The target is CbpM, a chaperone modulator from Methylophaga pinxianii. The site on it consists of helical surfaces and a short connecting loop, with charged and hydrophobic side chains close together.

Target sequence: MLNLMHQSHHKNFREQVKKVTYDEICLRCALPAETLSEMIEYGVIEPLFSSNKEEPIYFSSSSLMRVNTAIRLCRDLEVNIAGAALAIELLDEIKLLRKNLNNLQN

The binder is a nanobody, numbered sequentially along its chain rather than by an antibody scheme.

Starting sequence: QVQLQESGGGLVQAGGSLRLSCAASGSISSISNIGWYRQAPGKQRELVAVIGSSATYYADSVKGRFTISRDNAKNTVYLQMDSLRPEDTAVYYCNAVLKNSITGQYWGQGTQVTVSS

Predicted starting complex, target first:
């Protein structure tokens, strides 16, 4: 029981981490809701876990950057959302591999 | 297919107020979000405020001073700008985001807002 109060303080700190709602992403990234739903379906971004269905769905604030990247890919390369999601996954893997390579060289 | 006409810009002293209007016409049923951006000389265009079907968003720099609202009967979106500062000086553009489109947007021609100290 007493340890739960200390853990509650740490949980409140984590809840102060920047997060955004579904609607905020739509408005800030100039997207209609249907397009953002498709981005979620293809894994461009994913919702943060929530056990309360009455609360808004939240995303990390980094989701704004990922959505904007997907928009630029669709615009500049004329790919659909599925193609943009694949490209982002590949870019993420490249970043990881480069980080691992740099660690082996240092 | 969507036309946006801004009005209400002008010269105002710091601490004053202005109300911008954006009248939408054409295929207005295709609009998902409508809002305001601004661009000062030599700076990138930045989001000011946007109104959707059930939510609004304000940039931190204007929260508490600016209010966006919509009159669906007139197909017009308003930006009430109070407590204006010289830093708010910019060309203000109306923007409409289209449903069912990744990149479909329309822009107005812009209206100048100048806030003198």
């Amino acid at each position: 029981m007493l340890n739960l109060m200390h853990q509650s303080h740490h949980k409140n700190f984590r809840e102060q981490v920047k997060k955004v709602t579904y609607d905020e992403i739509c408005l800030r990234c100039a997207l209609p809701a249907e397009t953002l739903s498709e981005m979620i379906e293809y894994g461009v971004i994913e919702p943060l876990f929530s056990s309360n269905k009455e609360e808004p769905i939240y995303f990390s604030s980094s989701s704004l950057m990922r959505v904007n990247t997907a928009i630029r890919l669709c615009r500049d390369l004329e790919v659909n959302i599925a193609g943009a999601a694949l490209a982002i996954e590949l870019l993420d893997e490249i970043k990881l591999l480069r980080k691992n390579l740099n660690n082996l060289q240092n | 297919q969507v036309q946006l006409q801004e009005s209400g810009g002008g010269l105002v002293q710091a601490g004053g107020s202005l109300r911008l209007s954006c009248a939408a016409s054409g295929s207005i049923s295709s609009i998902s979000n409508i809002g305001w951006y601004r661009q000062a000389p030599g700076k990138q265009r930045e989001l000011v405020a946007v109104i959707g079907s059930s939510a609004t968003y304000y940039a931190d720099s204007v929260k508490g001073r600016f209010t966006i609202s919509r009159d669906n009967a007139k197909n017009t979106v308003y930006l009430q700008m109070d407590s204006l500062r010289p830093e708010d000086t910019a060309v203000y553009y109306c923007n409409a985001v289209l449903k069912n489109s990744i990149t479909g947007q329309y822009w107005g021609q812009g209206t100048q807002v100048t806030v003198s100290s």

All structures and binding effects here are computed, not measured. Each mutant is built from and compared with the template, the best design so far, which at first is the starting nanobody.

For the p.Ser54Asn/p.Tyr57Trp mutant, predicted affinity declines. Both edits lie in CDR2. Tyr57 packs against target Glu24, Leu27 and Arg28 and hydrogen-bonds to Arg28, while Trp57 keeps the packing but bonds to Glu24 instead. Ser54 grazes target Asp23, and Asn54 makes no lasting contact. The larger ring may fit less well, but either edit could be responsible.

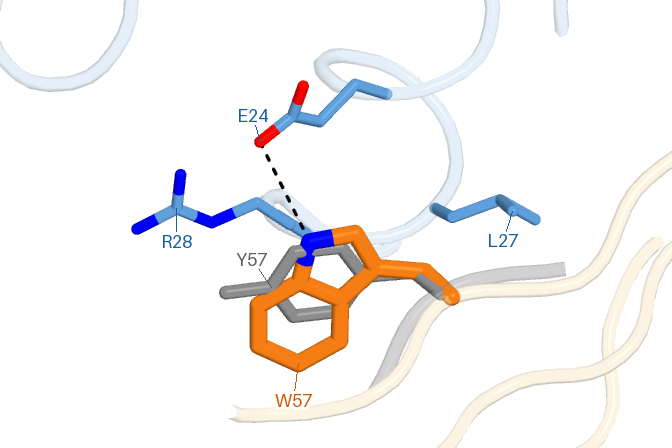
The p.Tyr57Trp edit beside target Glu24, Leu27 and Arg28, with the old side chain gray, the new one orange and target residues blue. Throughout, dashed lines are the polar contacts of just the one model drawn; a bond that most other predictions lack is treated as absent in the text.

The p.Tyr57Glu/p.Thr103Glu mutant should bind far less tightly than the template. It cannot be placed on the target with confidence. Glutamate might seem a good partner for target Arg28 and for target Arg75, against which Thr103 of CDR3 packs. However, Glu57 gives up the aromatic ring and would bring negative charge near target Glu24.

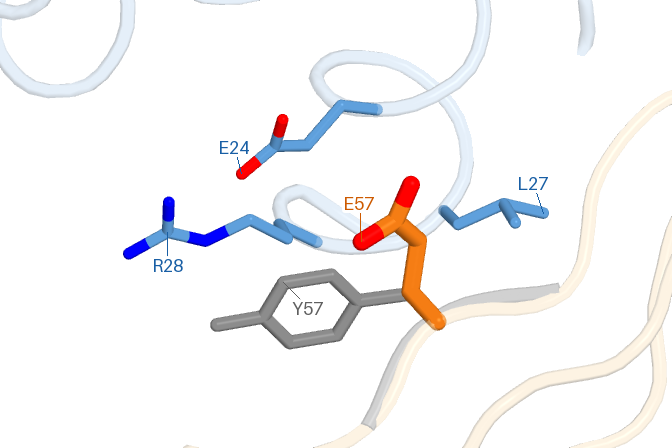
The p.Tyr57Glu edit, overlaid on the template's pose, with target Glu24, Leu27 and Arg28.

After p.Ser32Arg, the binder is predicted to hold the target much more loosely. Ser32 in CDR1 rests against target Pro32 in the loop, whereas the mutant has no reliable binding pose. A long, charged side chain probably cannot be accommodated where the small serine sits.

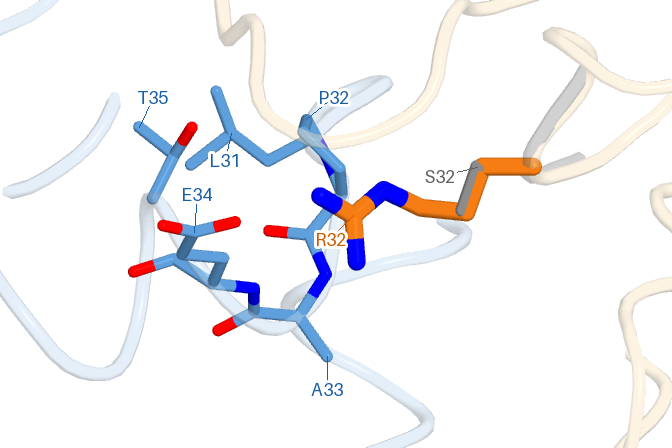
The p.Ser32Arg edit, overlaid on the template's pose, with target Leu31 through Thr35.

In this binder, p.Ile51Val/p.Tyr57Lys sharply reduces predicted binding. No convincing complex emerges. Ile51 in CDR2 only brushes target Leu27, so the loss of Tyr57 is the likelier cause, though it is not isolated. Lysine could pair with target Glu24, but it lacks a flat packing face and might be repelled by target Arg28.

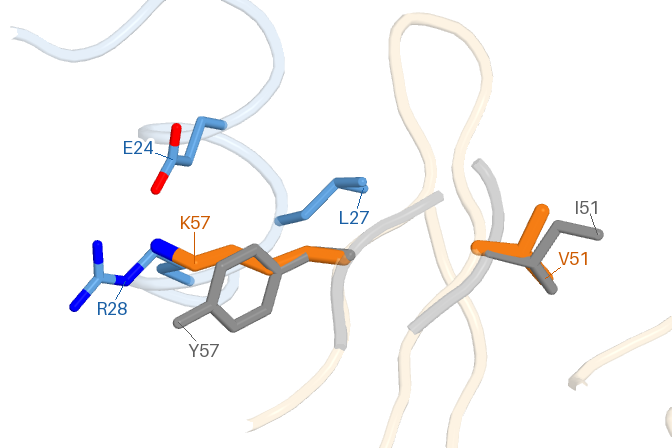
The p.Ile51Val/p.Tyr57Lys edits, overlaid on the template's pose, with target Glu24, Leu27 and Arg28.

For p.Ser32Lys, computed affinity falls steeply. The serine's contact with target Pro32 gives way to an uncertain pose. Like arginine, lysine is long and positive, and the nearby target Glu34 does not appear to compensate.

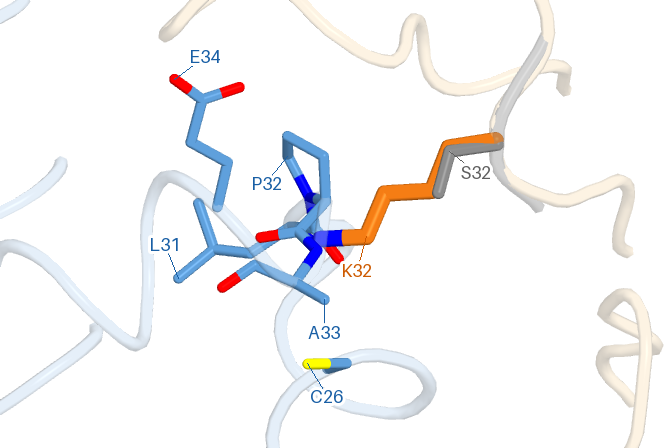
The p.Ser32Lys edit, overlaid on the template's pose, with target Cys26 and Leu31 through Glu34.

The p.Ser32Val mutant should bind less tightly than the template. Valine still packs on target Pro32, so the contacts alone do not explain the decline. It is uncharged and only modestly larger than serine, and its milder penalty suggests a position with little spare room.

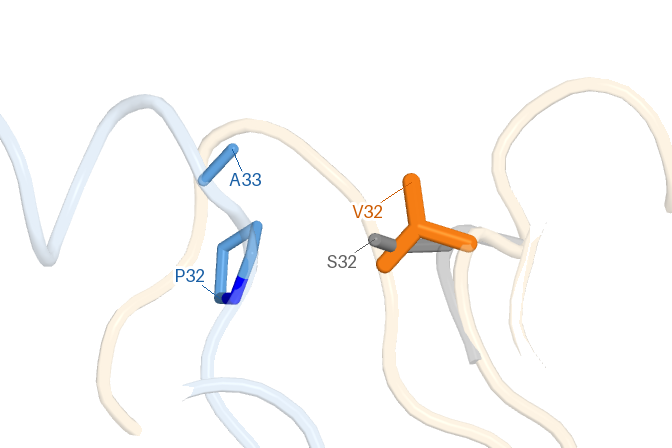
The p.Ser32Val edit with target Pro32 and Ala33.

After p.Tyr57Ser/p.Ser101Lys, the modelled hold on the target is far looser. The binder's placement becomes unreliable. Serine is too short to cover target Glu24, Leu27 and Arg28 as tyrosine does. In CDR3, lysine adds length and charge where Ser101 lightly touches target Pro32 and Thr35. Either change could contribute.

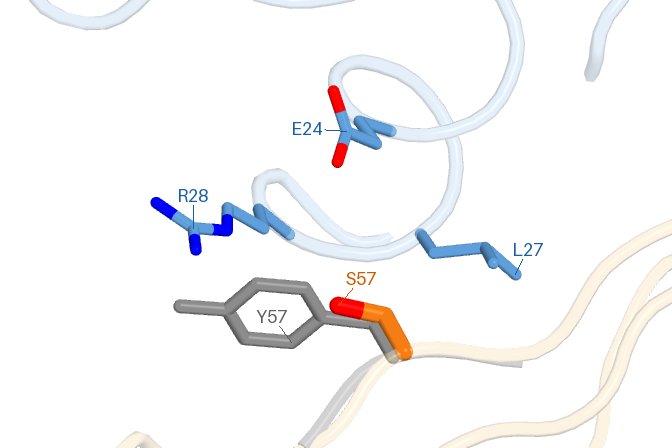
The p.Tyr57Ser edit with target Glu24, Leu27 and Arg28.

The p.Tyr57Thr edit greatly reduces predicted binding. Here position 57 changes alone, and that is enough to leave no dependable pose. Threonine retains a hydroxyl but has neither the reach nor the broad ring of tyrosine, which apparently matter for lying across target Glu24, Leu27 and Arg28.

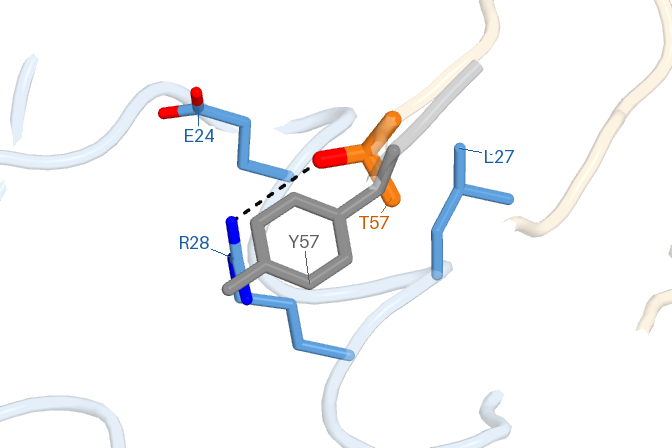
The p.Tyr57Thr edit with target Glu24, Leu27 and Arg28.

For the p.Ser32Met/p.Gln105Met mutant, predicted affinity drops sharply. Its position on the target is unresolved. Gln105 in CDR3 makes only glancing contact with target Ala30, while Ser32 sits directly against target Pro32. Crowding by Met32 would agree with the earlier edits there, although Met105 cannot be excluded as a cause.

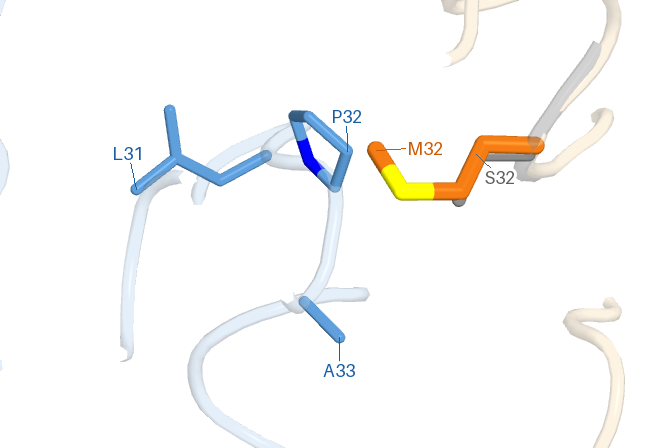
The p.Ser32Met edit, overlaid on the template's pose, with target Leu31, Pro32 and Ala33.

The p.Ile102Val mutant should bind more tightly than the template. Ile102 in CDR3 packs against target Thr35, Cys74 and Ile81. Valine keeps these contacts and adds target Ile71, despite being one carbon smaller. The shorter branched side chain probably settles more snugly into this largely hydrophobic patch. This mutant becomes the template.

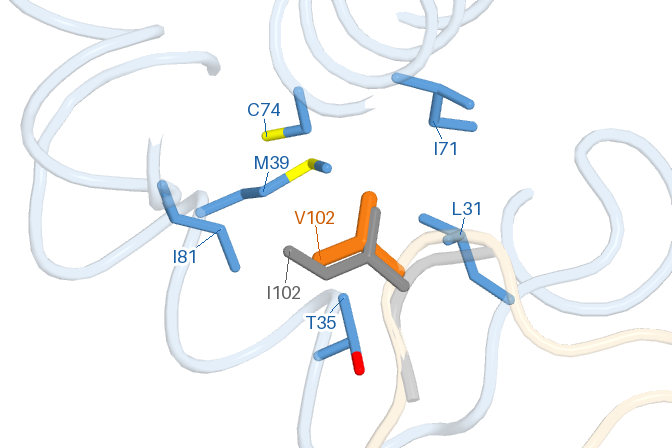
The p.Ile102Val edit with target Leu31, Thr35, Met39, Ile71, Cys74 and Ile81.

After p.Asn33Asp/p.Val50Ile, the binder is expected to hold on far more loosely. No trustworthy pose remains. Asn33 in CDR1 and Val50 in CDR2 both pack on target Leu27, and Asn33 also hydrogen-bonds to the backbone of target Leu31. Aspartate cannot donate a hydrogen bond as the amide can, and isoleucine may crowd the leucine. Their effects cannot be separated.

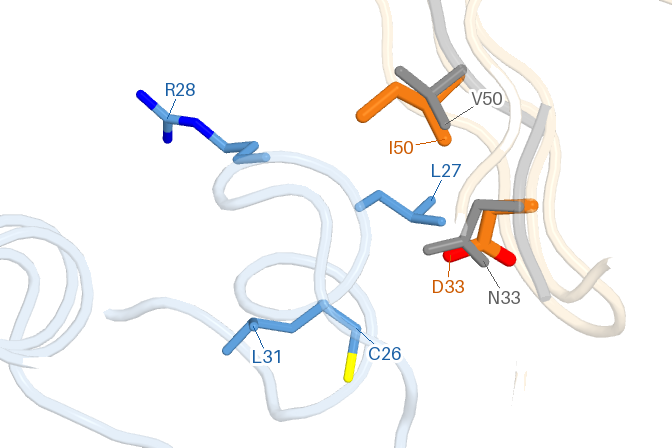
The p.Asn33Asp/p.Val50Ile edits, overlaid on the template's pose, with target Cys26, Leu27, Arg28 and Leu31.

In this binder, p.Ser54Thr/p.Ser101Thr boosts predicted binding. Thr54 hydrogen-bonds to target Asp23, which serine only grazes. Position 101 has a backbone hydrogen bond to target Thr35 both in the current template and in the mutant. Threonine's branching might steady either loop, but neither edit can take the credit alone. Both are carried forward.

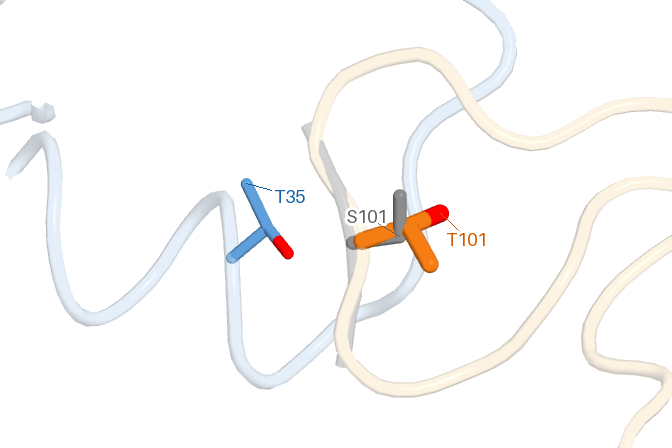
The p.Ser101Thr edit with target Thr35.

For p.Val97Asn, modelled affinity declines severely. Val97 in CDR3 packs on target Ala30 and Leu31, and with asparagine the complex is no longer well defined. A polar amide against these nonpolar side chains would likely shed water without gaining hydrogen bonds in return.

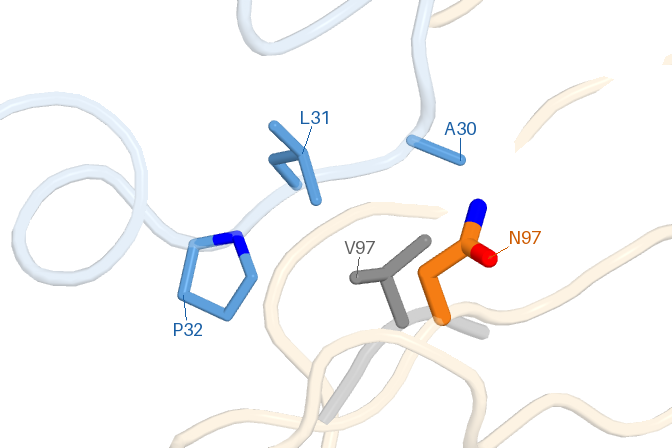
The p.Val97Asn edit with target Ala30, Leu31 and Pro32.

The p.Tyr57His/p.Val97Leu mutant should bind much less tightly than the template. It also lacks a credible pose. Histidine offers a smaller, more polar ring to target Glu24, Leu27 and Arg28. Leucine stays hydrophobic but may be too long for the space beside target Ala30 and Leu31. Either could account for the loss.

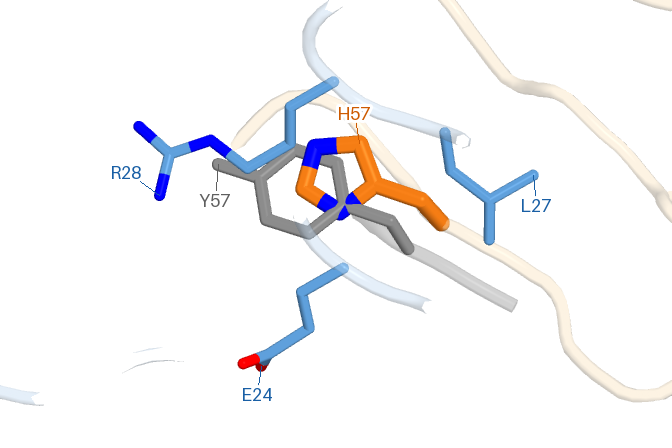
The p.Tyr57His edit with target Glu24, Leu27 and Arg28.

After p.Asn100Glu, the predicted grip on the target is much weaker. In the template, Asn100 of CDR3 packs against target Glu34 and forms a backbone hydrogen bond with it. Glu100 only skims target Pro32 and Glu34. Repulsion between the glutamates plausibly pushes the loop away, showing how a side-chain edit can cost a backbone bond.

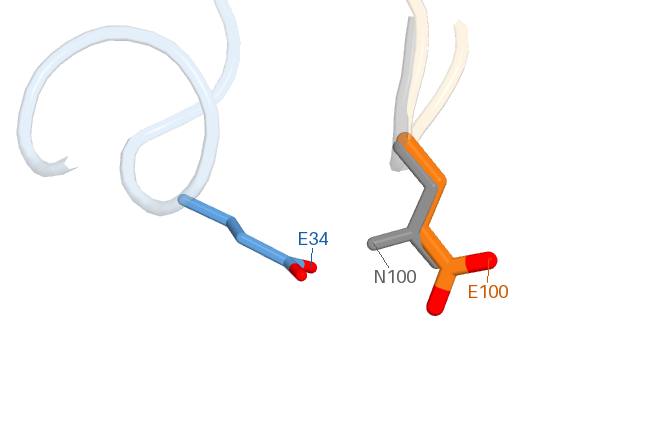
The p.Asn100Glu edit with target Glu34.

The p.Thr54Asn edit leaves predicted binding essentially unaltered. The hydrogen bond to target Asp23 gives way to a faint contact, which suggests that this bond contributes little. The earlier gain from the paired threonines may therefore have another source. The template keeps Thr54.

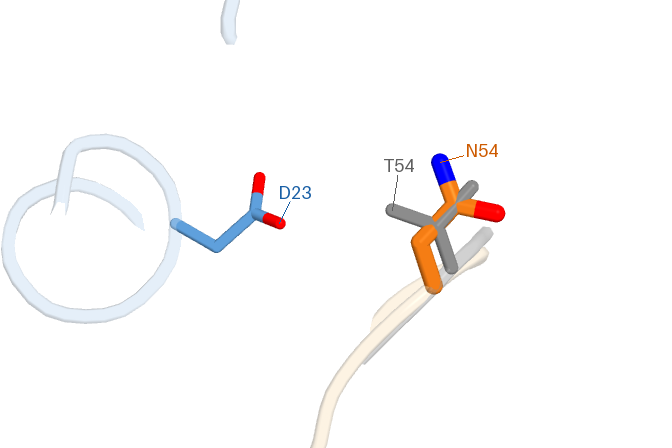
The p.Thr54Asn edit with target Asp23.

For p.Val102Ile, computed affinity declines. Restoring isoleucine preserves packing on target Thr35, Cys74 and Ile81 but loses target Ile71. This mirrors the earlier edit at this position and supports the idea that fit matters more here than added hydrophobic bulk.

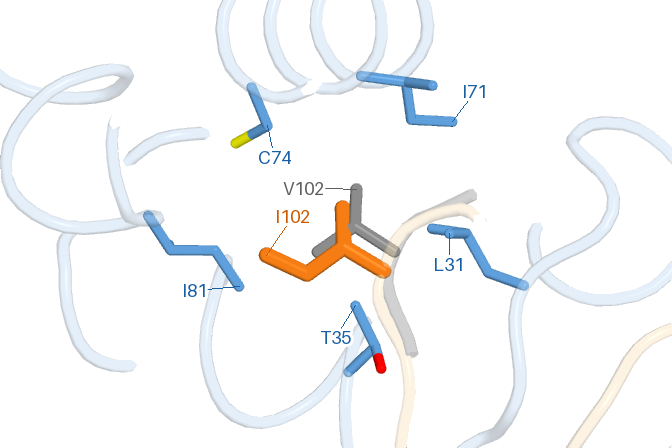
The p.Val102Ile edit with target Leu31, Thr35, Ile71, Cys74 and Ile81.

The p.Val50Ala mutant should bind more tightly than the template. Alanine still packs on target Leu27, while the binder's Tyr57 loses its hydrogen bond to target Arg28. No new contact explains the gain, though a smaller side chain may let the surfaces settle together. The tyrosine's packing thus seems more important than its hydrogen bond. Ala50 joins the template.

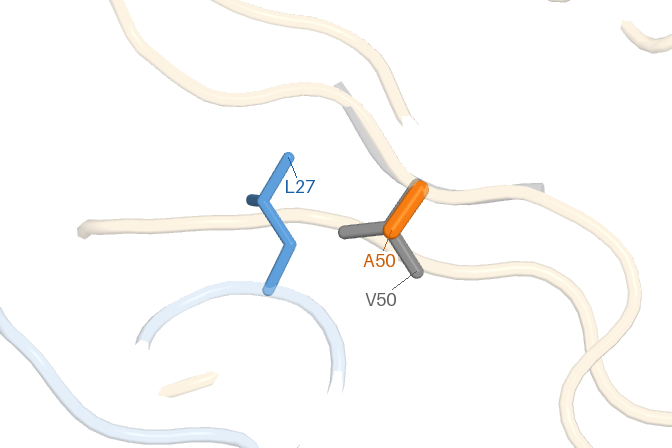
The p.Val50Ala edit with target Leu27.

After p.Ser32Trp, the binder is predicted to hold on far more loosely. Tryptophan packs on target Ala33 as well as Pro32, but the binder's Asn33 loses its hydrogen bond to the backbone of target Leu31. Its Asn100 also loses both packing and backbone bonding with target Glu34. The bulky ring appears to wedge the neighboring contacts apart.

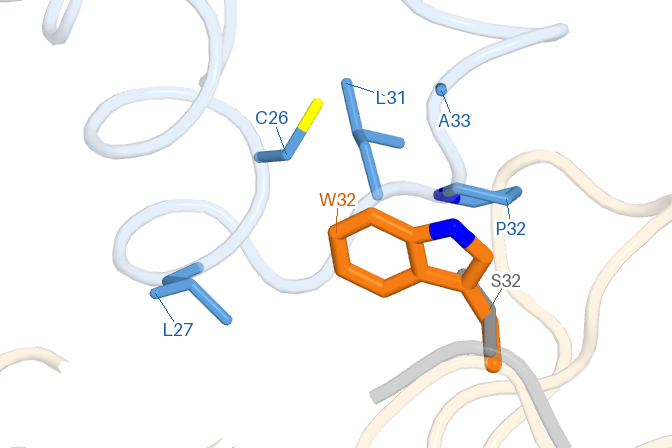
The p.Ser32Trp edit with target Cys26, Leu27, Leu31, Pro32 and Ala33.

The best design overall carries p.Val50Ala/p.Ser54Thr/p.Ser101Thr/p.Ile102Val. It is predicted to bind far better than the starting nanobody, and its interface is modelled with confidence.

Final sequence: QVQLQESGGGLVQAGGSLRLSCAASGSISSISNIGWYRQAPGKQRELVAAIGSTATYYADSVKGRFTISRDNAKNTVYLQMDSLRPEDTAVYYCNAVLKNTVTGQYWGQGTQVTVSS

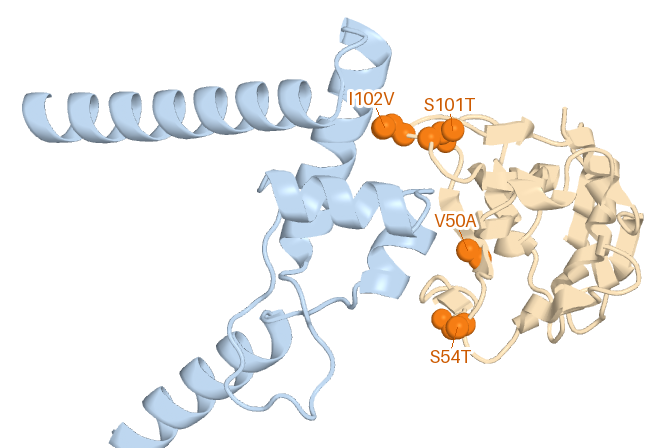
The whole final complex, with the target pale blue, the binder pale orange and side chains that differ from the start as orange spheres.

Against this target, the predictions favor close fit over added bulk. Target Glu24, Leu27 and Arg28 call for a broad aromatic side chain at binder position 57, with tyrosine the best tried. Target Leu27 is also met by a small Ala50 and by Asn33, which bonds to the target's loop backbone. That loop favors a small serine at binder position 32 and a compact hydrophobic valine at 97.

Further along CDR3, the predictions favor neutral Asn100 beside target Glu34, and valine over isoleucine at 102 against target Thr35, Ile71, Cys74 and Ile81. Thr101 supplies a backbone bond to target Thr35, while position 54 accepts threonine or asparagine. Binder Leu47, Ala55 and Thr103 complete the packing against target Arg28, Asp23 and Arg75, respectively, though none is tested alone. The changes to avoid are a larger side chain at binder position 32, loss of the ring at 57, a polar amide at 97 and negative charge at 100.